A tryptophan in a loop, with a leucine beside it, is the most distinctive residue of the site examined here on a DUF433 domain-containing protein from Hymenobacter. The binder is a nanobody, numbered sequentially rather than by an antibody scheme. All structures and all changes in binding come from computation, not experiment.

Target sequence: MVITENCLWGQPRLENRRLAVGDIVSQIDINSTIYEALQDYEITLQQARQALHYCRTLQCVKDKPIKFCHNCTLRVQQEGEADGDEQDNWKRADRLFREYFP

Starting nanobody: QVQLQESGGGLVQAGGSLRLSCAASGRISSIERIGWFRKAPGKEREFVAAILWKTGSIYYADSVKGRFAFSRDNAKNTVYLQMNSLKPEDTAVYYCVAEVREYYYGYGYEYDDYWGQGTQVTVSS

Co-folded model of the target and the binder:
């Protein structure tokens, strides 16, 4: 298993690192290419692919309030928080996955 | 480094109230969220409530929602947990925990957790 939620806050992260799936998705999104994110975070293409897939398919456990993925409606569902035109991380991850792993 | 100091625990009768405090010091600007977890004998550690530091969004476990109220005082870097309508099953050691996002050379950003010492809450029948 490359991605785990077995941590205090239940935040999805790479196994054996404290690097969050949400941060990987964001890093890929803000760079010119995925390969810049691979260098900046010292992750493999397979790790990036699995992080994007994990997020895009909503594999995080949504029945628990402990899921704190930044910029994700799963985290803010019942509190009435409005972020305007901000995209959920799972939608960003789906767009990026389709771009780089067609 | 972040240091957390809890206070406010004690013994209270069922139906009563207590207010827990957690004062944060050190590299406070790196905090992503602060929250409360509790540990009762024979049970796994349980999430209670947390605040996302930048947005101010507050989240509760279902078991305490409507009875517990989380708040913060930005001037004192302190968060509070007001516990009302307490039940014997709320008996536990309550821990303040801060999630910190730090940059590690060669690894990028990673998350660390910093814990307080814990404060005992005991609710008698």
């Amino acid at each position: 298993m490359v991605i785990t939620e077995n941590c205090l806050w239940g935040q999805p992260r790479l196994e054996n690192r404290r690097l969050a799936v949400g941060d990987i998705v964001s890093q890929i999104d803000i760079n010119s290419t995925i390969y810049e994110a691979l260098q900046d975070y010292e992750i493999t293409l397979q790790q990036a692919r699995q992080a994007l897939h994990y997020c895009r398919t909503l594999q995080c456990v949504k029945d628990k309030p402990i899921k704190f993925c930044h910029n994700c409606t799963l985290r803010v569902q019942q509190e009435g928080e409005a972020d305007g035109d901000e995209q959920d991380n799972w939608k960003r991850a789906d767009r990026l996955f389709r771009e780089y792993f067609p | 480094q972040v240091q957390l100091q809890e206070s406010g625990g004690g013994l209270v009768q069922a139906g009563g109230s207590l207010r827990l405090s957690c004062a944060a010091s050190g590299r406070i600007s790196s905090i992503e969220r602060i929250g409360w977890f509790r540990k009762a004998p024979g049970k796994e550690r349980e999430f209670v409530a947390a605040i996302l530091w930048k947005t101010g969004s507050i989240y509760y476990a279902d078991s305490v929602k409507g009875r517990f109220a989380f708040s913060r005082d930005n001037a004192k870097n302190t968060v509070y947990l007001q516990m009302n309508s307490l039940k014997p099953e709320d008996t536990a050691v309550y821990y303040c925990v801060a999630e910190v996002r730090e940059y590690y050379y060669g690894y990028g950003y990673e998350y660390d957790d910093y814990w307080g010492q814990g404060t005992q809450v005991t609710v008698s029948s």

In the starting model, the target's Trp9 lies against nanobody Arg33, Phe37, Val97 and Glu99, while CDR3 runs along the target's Arg17, Arg18 and Asp23. Every substitution is in the nanobody, and each variant is compared with the reference, the best design up to that point.

With Ile58→Tyr + Arg101→Lys + Asp113→Trp applied, binding is predicted to be greatly reduced. In the reference, CDR3 Arg101 forms a salt bridge with target Asp23, Asp113 hydrogen-bonds to target Trp9, and CDR2 Ile58 has no consistent partner. The variant cannot be placed reliably, so the responsible substitution is unknown.

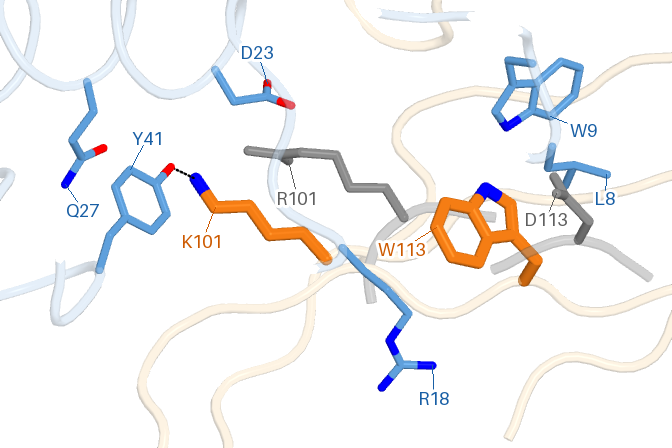
Asp113→Trp and Arg101→Lys near target Leu8, Trp9 and Asp23, with old side chains gray, new ones orange and target residues blue. Throughout, dashed lines are the polar contacts of just the one model drawn; the text follows the consensus of the predictions, so the two can differ.

The computed outcome for Leu52→Glu + Tyr109→Pro is a large gain, and this variant becomes the reference. In CDR3, Tyr109 only grazes the target, whereas proline packs against its Leu19, Asp23 and Tyr41. The compact ring may fit better and stiffen the loop, although its effect is not isolated. In CDR2, Glu52 gives up leucine's marginal contact with target His70.

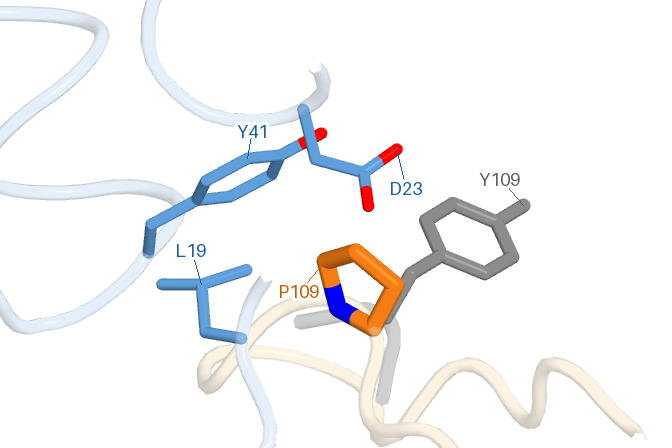
Tyr109→Pro beside target Leu19, Asp23 and Tyr41.

Tyr59→Leu + Tyr107→Gly + Tyr111→Lys likely disfavors complex formation. In CDR3, Lys111 forms a salt bridge with target Asp23 but loses the ring's packing on Gln11 and Ala20, and Gly107 retains only a backbone hydrogen bond to target Arg17. CDR2 residue 59 trades target Pro65 and Ile66 for Phe68. The new charge pair apparently cannot offset the lost aromatic surface.

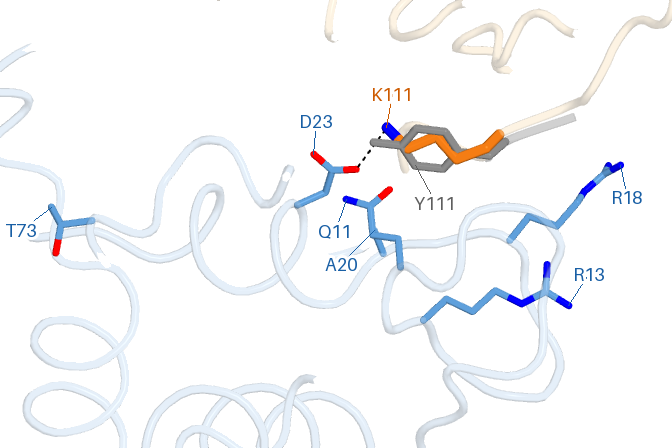
Tyr111→Lys among target Gln11, Arg18, Ala20 and Asp23.

With Glu99→Ile + Tyr107→Arg + Asp112→Arg applied, all in CDR3, binding is presumably enhanced, and the three substitutions are carried forward. Ile99 gives up a salt bridge with target Arg13 but offers a nonpolar surface to Leu8 and Trp9. Arg107, although close to the like-charged target Arg17, gains a salt bridge with Glu42 and a backbone hydrogen bond with Asp40. Arg112 loses aspartate's salt bridge to target Arg18, but nanobody Asp113 takes over that pairing, which may make the reversal tolerable.

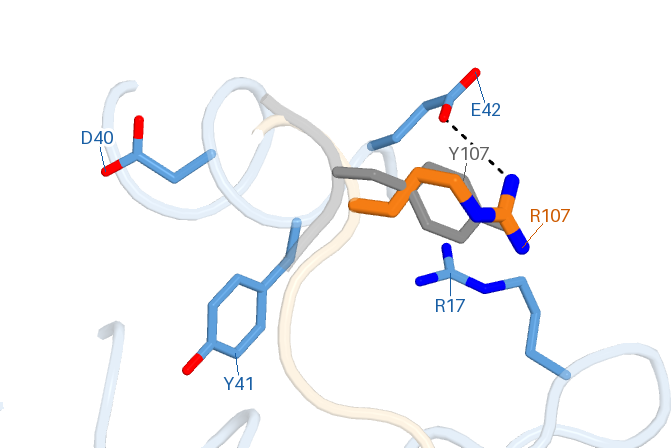
Tyr107→Arg beside target Arg17, Asp40 and Glu42.

The predicted outcome for Gly35→Ser + Glu52→Pro + Tyr59→Asn is a large loss. CDR1 residue 35 still brushes target Trp9, residue 52 remains without a partner, and Asn59 still meets target Ile66. Nanobody Arg33 loses its hydrogen bond to target Gln11, but the contacts otherwise explain little of the decline.

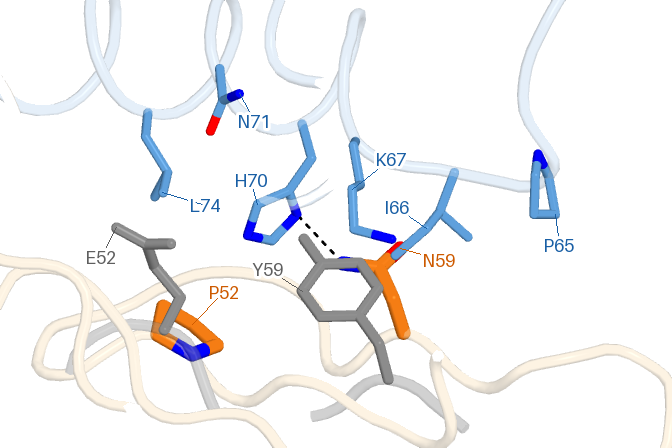
Tyr59→Asn and Glu52→Pro near target Pro65, Ile66 and His70.

Ile34→Tyr + Ala50→Trp + Arg101→Tyr likely disfavors complex formation strongly. No dependable model of the complex emerges. In the reference, CDR2 Ala50 sits against target Trp9 and CDR1 Ile34 is at its edge, so larger rings may crowd this region. Tyrosine also cannot reproduce the salt bridge from Arg101 to target Asp23.

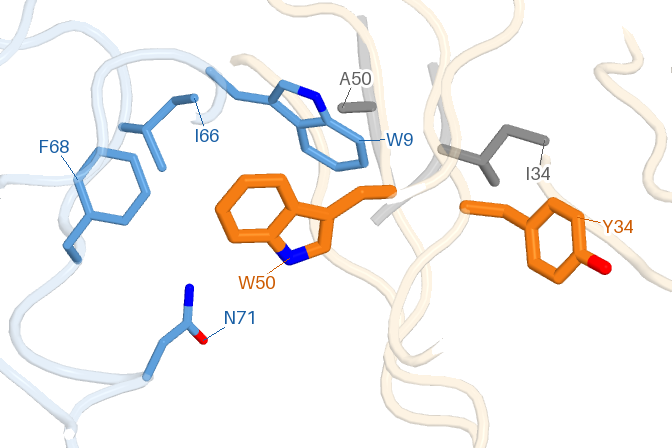
Ala50→Trp and Ile34→Tyr near target Trp9, Ile66 and Phe68.

With Glu52→Thr + Ser57→Thr + Ile99→Trp applied, predicted binding falls sharply. The variant has no well-defined binding position. Of the replaced residues, only Ile99 consistently touches the target, at Leu8 and Trp9, which suggests that an indole is too bulky there.

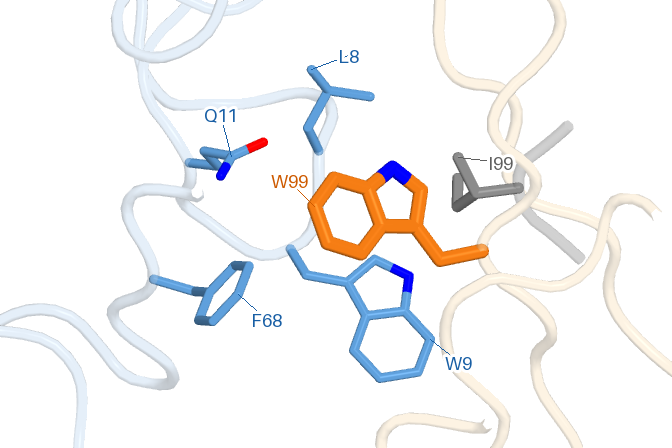
Ile99→Trp beside target Leu8, Trp9 and Gln11.

For Gly108→Phe + Pro109→Ile, the computed result is a large loss. The complex cannot be modelled with confidence. In the reference, Gly108 skims target Asp40 and Tyr41, and Pro109 rests on Leu19, Asp23 and Tyr41. Replacing both plausibly disturbs a CDR3 conformation that relies on their unusual backbone geometry.

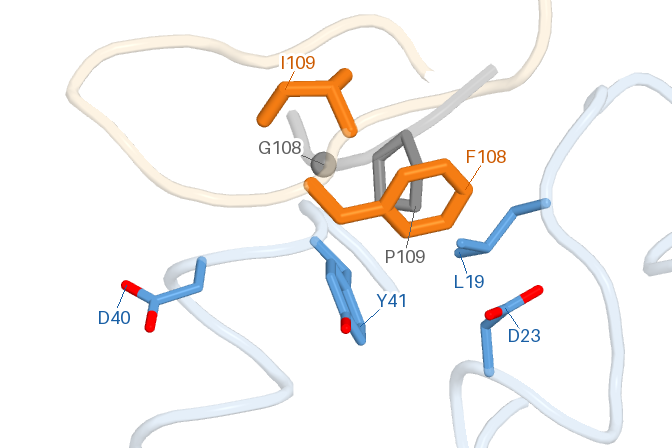
Pro109→Ile and Gly108→Phe near target Leu19, Asp23, Asp40 and Tyr41.

Val97→Asp + Tyr111→Lys is expected to disfavor complex formation markedly. CDR3 Asp97 hydrogen-bonds to target Trp9 but puts a charge where valine supplied nonpolar packing, probably at a cost in desolvation. Lys111 again pairs with target Asp23 and loses contact with Gln11. The nanobody shifts, and its framework Phe47 moves from target Pro65 and Ile66 to Phe68.

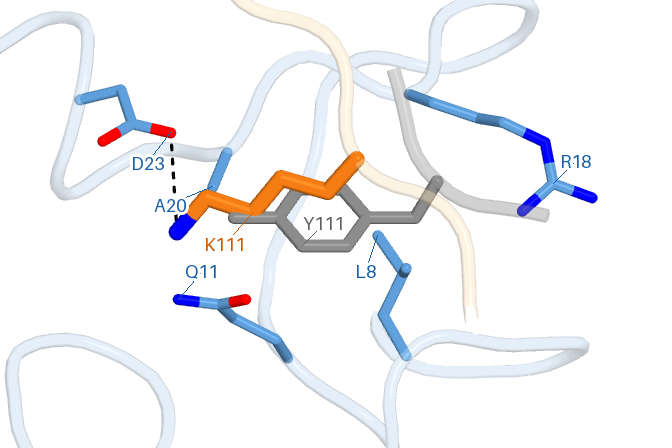
Tyr111→Lys among target Leu8, Gln11, Ala20 and Asp23.

With Ile34→Leu + Gly35→Ser + Tyr111→Gly applied, binding is presumably much reduced. No credible complex results. Glycine removes the ring that packs on target Leu8, Gln11 and Ala20 and the hydroxyl available to Asp23. The CDR1 substitutions, at the margin of target Trp9, may contribute as well.

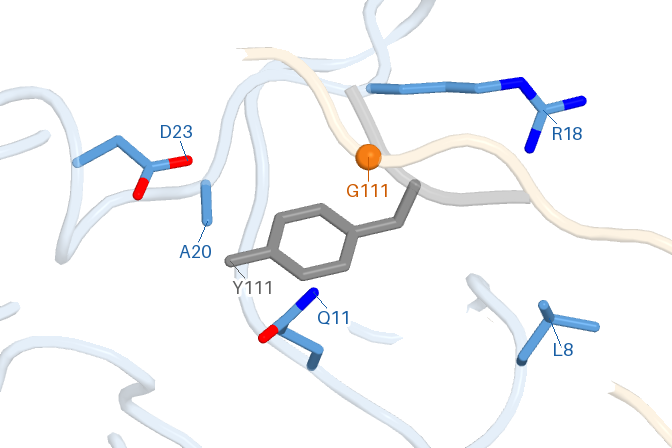
Tyr111→Gly among target Leu8, Gln11, Ala20 and Asp23.

The modelled outcome for Tyr59→Phe + Gly108→Ser + Tyr111→Leu is a large loss. Leu111 keeps the backbone hydrogen bonds to target Arg18 and the contact with Leu8, but no longer engages Gln11, Ala20 or Asp23. Phe59 leaves target Ile66. Ser108 gains a hydrogen bond to target Arg17, while Arg107 loses its own as the nanobody shifts. Hydrophobicity alone seems insufficient at position 111.

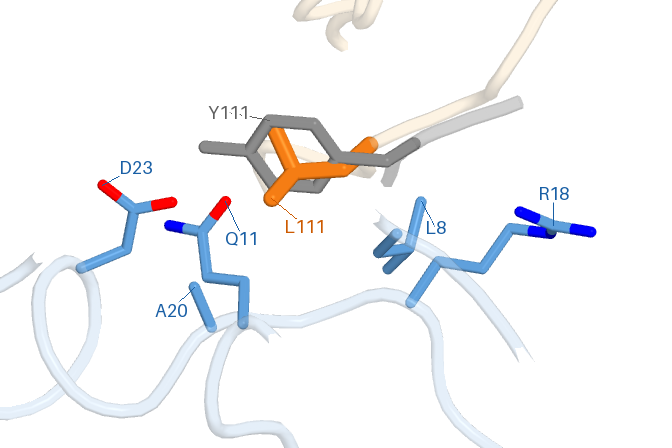
Tyr111→Leu among target Leu8, Arg18, Ala20 and Asp23.

Ile34→Leu + Ile99→Glu + Arg107→His likely works against complex formation. His107 hydrogen-bonds to target Arg17 and Glu42 but lacks arginine's salt bridge with the latter. Glu99 returns a charge to the face of target Trp9 and loses Leu8, while Leu34 makes no stable contact. The result is consistent with a preference for isoleucine at 99, arginine at 107, or both.

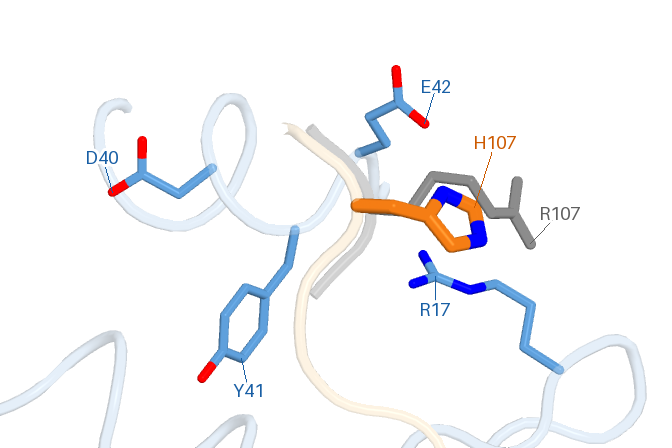
Arg107→His beside target Arg17, Asp40 and Glu42.

With Glu32→Lys + Ile34→Leu applied, binding is predicted to be far weaker. The variant finds no reliable position on the target. These CDR1 residues have almost no contact in the reference, so the interface does not explain the result; altered loop shape or charge is possible.

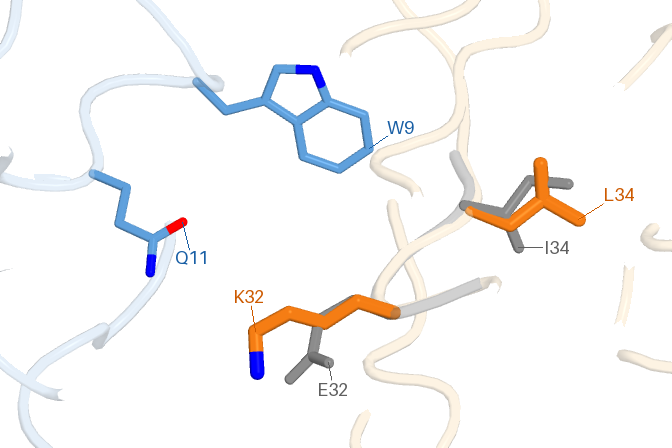
Glu32→Lys and Ile34→Leu near target Trp9 and Gln11, with the variant laid onto the reference pose.

The predicted outcome for Glu52→Phe + Thr55→Tyr + Tyr105→Pro is a gain, making this variant the reference. None of the replaced residues holds a steady contact. Now Phe52 packs against target Ile66, Phe68 and His70, and Tyr55 also meets His70, so CDR2 covers a largely nonpolar, aromatic patch. This plausibly outweighs the lost contact between Ile99 and target Leu8. CDR3 Pro105 stays off the target, though an indirect contribution is possible.

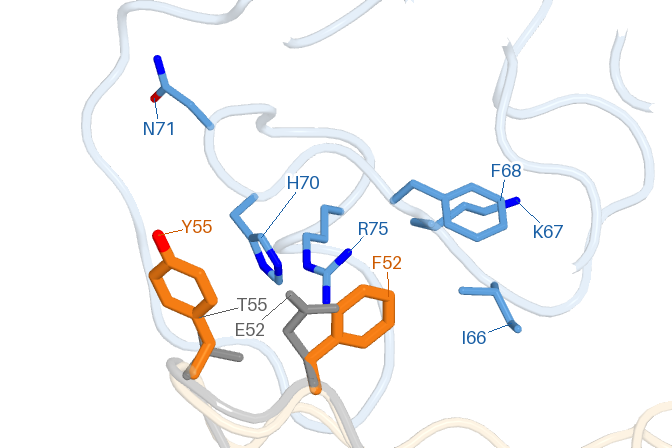
Glu52→Phe and Thr55→Tyr near target Ile66, Phe68 and His70.

Ile34→Leu + Ser57→Gly + Arg112→Asp likely disfavors complex formation strongly. Asp112 restores a salt bridge with target Arg18, Leu34 barely reaches target Trp9, and Gly57, like serine, has no partner. Nanobody Tyr59 loses its packing on target Lys67. These contacts do not account for so large a decline, although every variant containing Leu34 fares poorly.

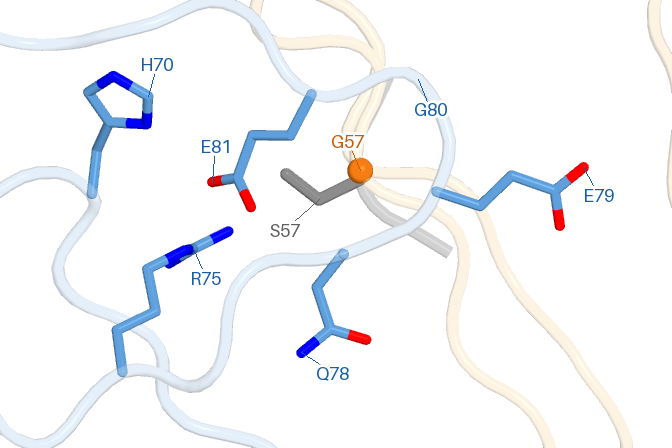
Ser57→Gly near target His70, Arg75 and Gln78.

With Arg33→Trp + Tyr111→Leu applied, binding is presumably greatly reduced. CDR1 Trp33 packs on target Trp9 and His70 but loses arginine's hydrogen bonds to Gln11 and the Leu8 backbone. Leu111 again forfeits target Gln11, Ala20 and Asp23. The nanobody shifts, and its Phe52 and Tyr59 leave target Ile66, suggesting that the lost polar contacts help set its orientation.

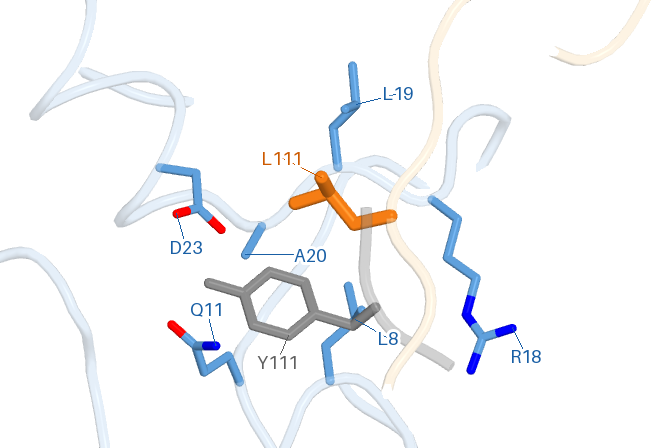
Tyr111→Leu among target Leu8, Gln11, Ala20 and Asp23.

The best design overall carries Leu52→Phe + Thr55→Tyr + Glu99→Ile + Tyr105→Pro + Tyr107→Arg + Tyr109→Pro + Asp112→Arg. Its interface is modelled with confidence, and its predicted binding is far better than that of the starting nanobody.

Final nanobody: QVQLQESGGGLVQAGGSLRLSCAASGRISSIERIGWFRKAPGKEREFVAAIFWKYGSIYYADSVKGRFAFSRDNAKNTVYLQMNSLKPEDTAVYYCVAIVREYYPGRGPEYRDYWGQGTQVTVSS

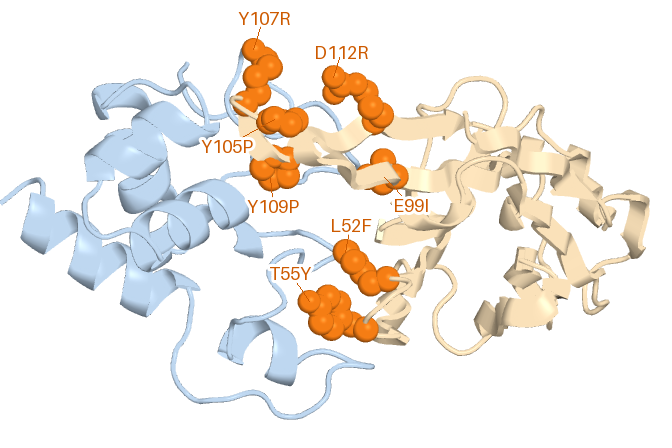
The final complex, with the target pale blue, the nanobody pale orange and side chains that differ from the start as orange spheres.

Because the substitutions come in groups, the preferences at single positions are inferences. Around target Trp9, the predictions favor small to medium nonpolar side chains at nanobody positions 50, 97 and 99, with Arg33 supplying hydrogen bonds to the target's Gln11 and Leu8 backbone. Along CDR3 they favor tyrosine at 111, which combines ring packing with a hydrogen bond to target Asp23; arginines at 101 and 107, paired with target Asp23 and Glu42; and Gly108 followed by Pro109 beside target Tyr41. The target's patch from Pro65 to His70 suits aromatic side chains at nanobody positions 47, 52, 55 and 59.

The predictions argue against replacing Tyr111, adding bulky rings or acidic groups around target Trp9, and altering nanobody Ile34 or Gly35 despite their slight contacts. A new salt bridge is not enough on its own: the variants that gain one through Lys111 or Asp112 are all predicted to bind less well.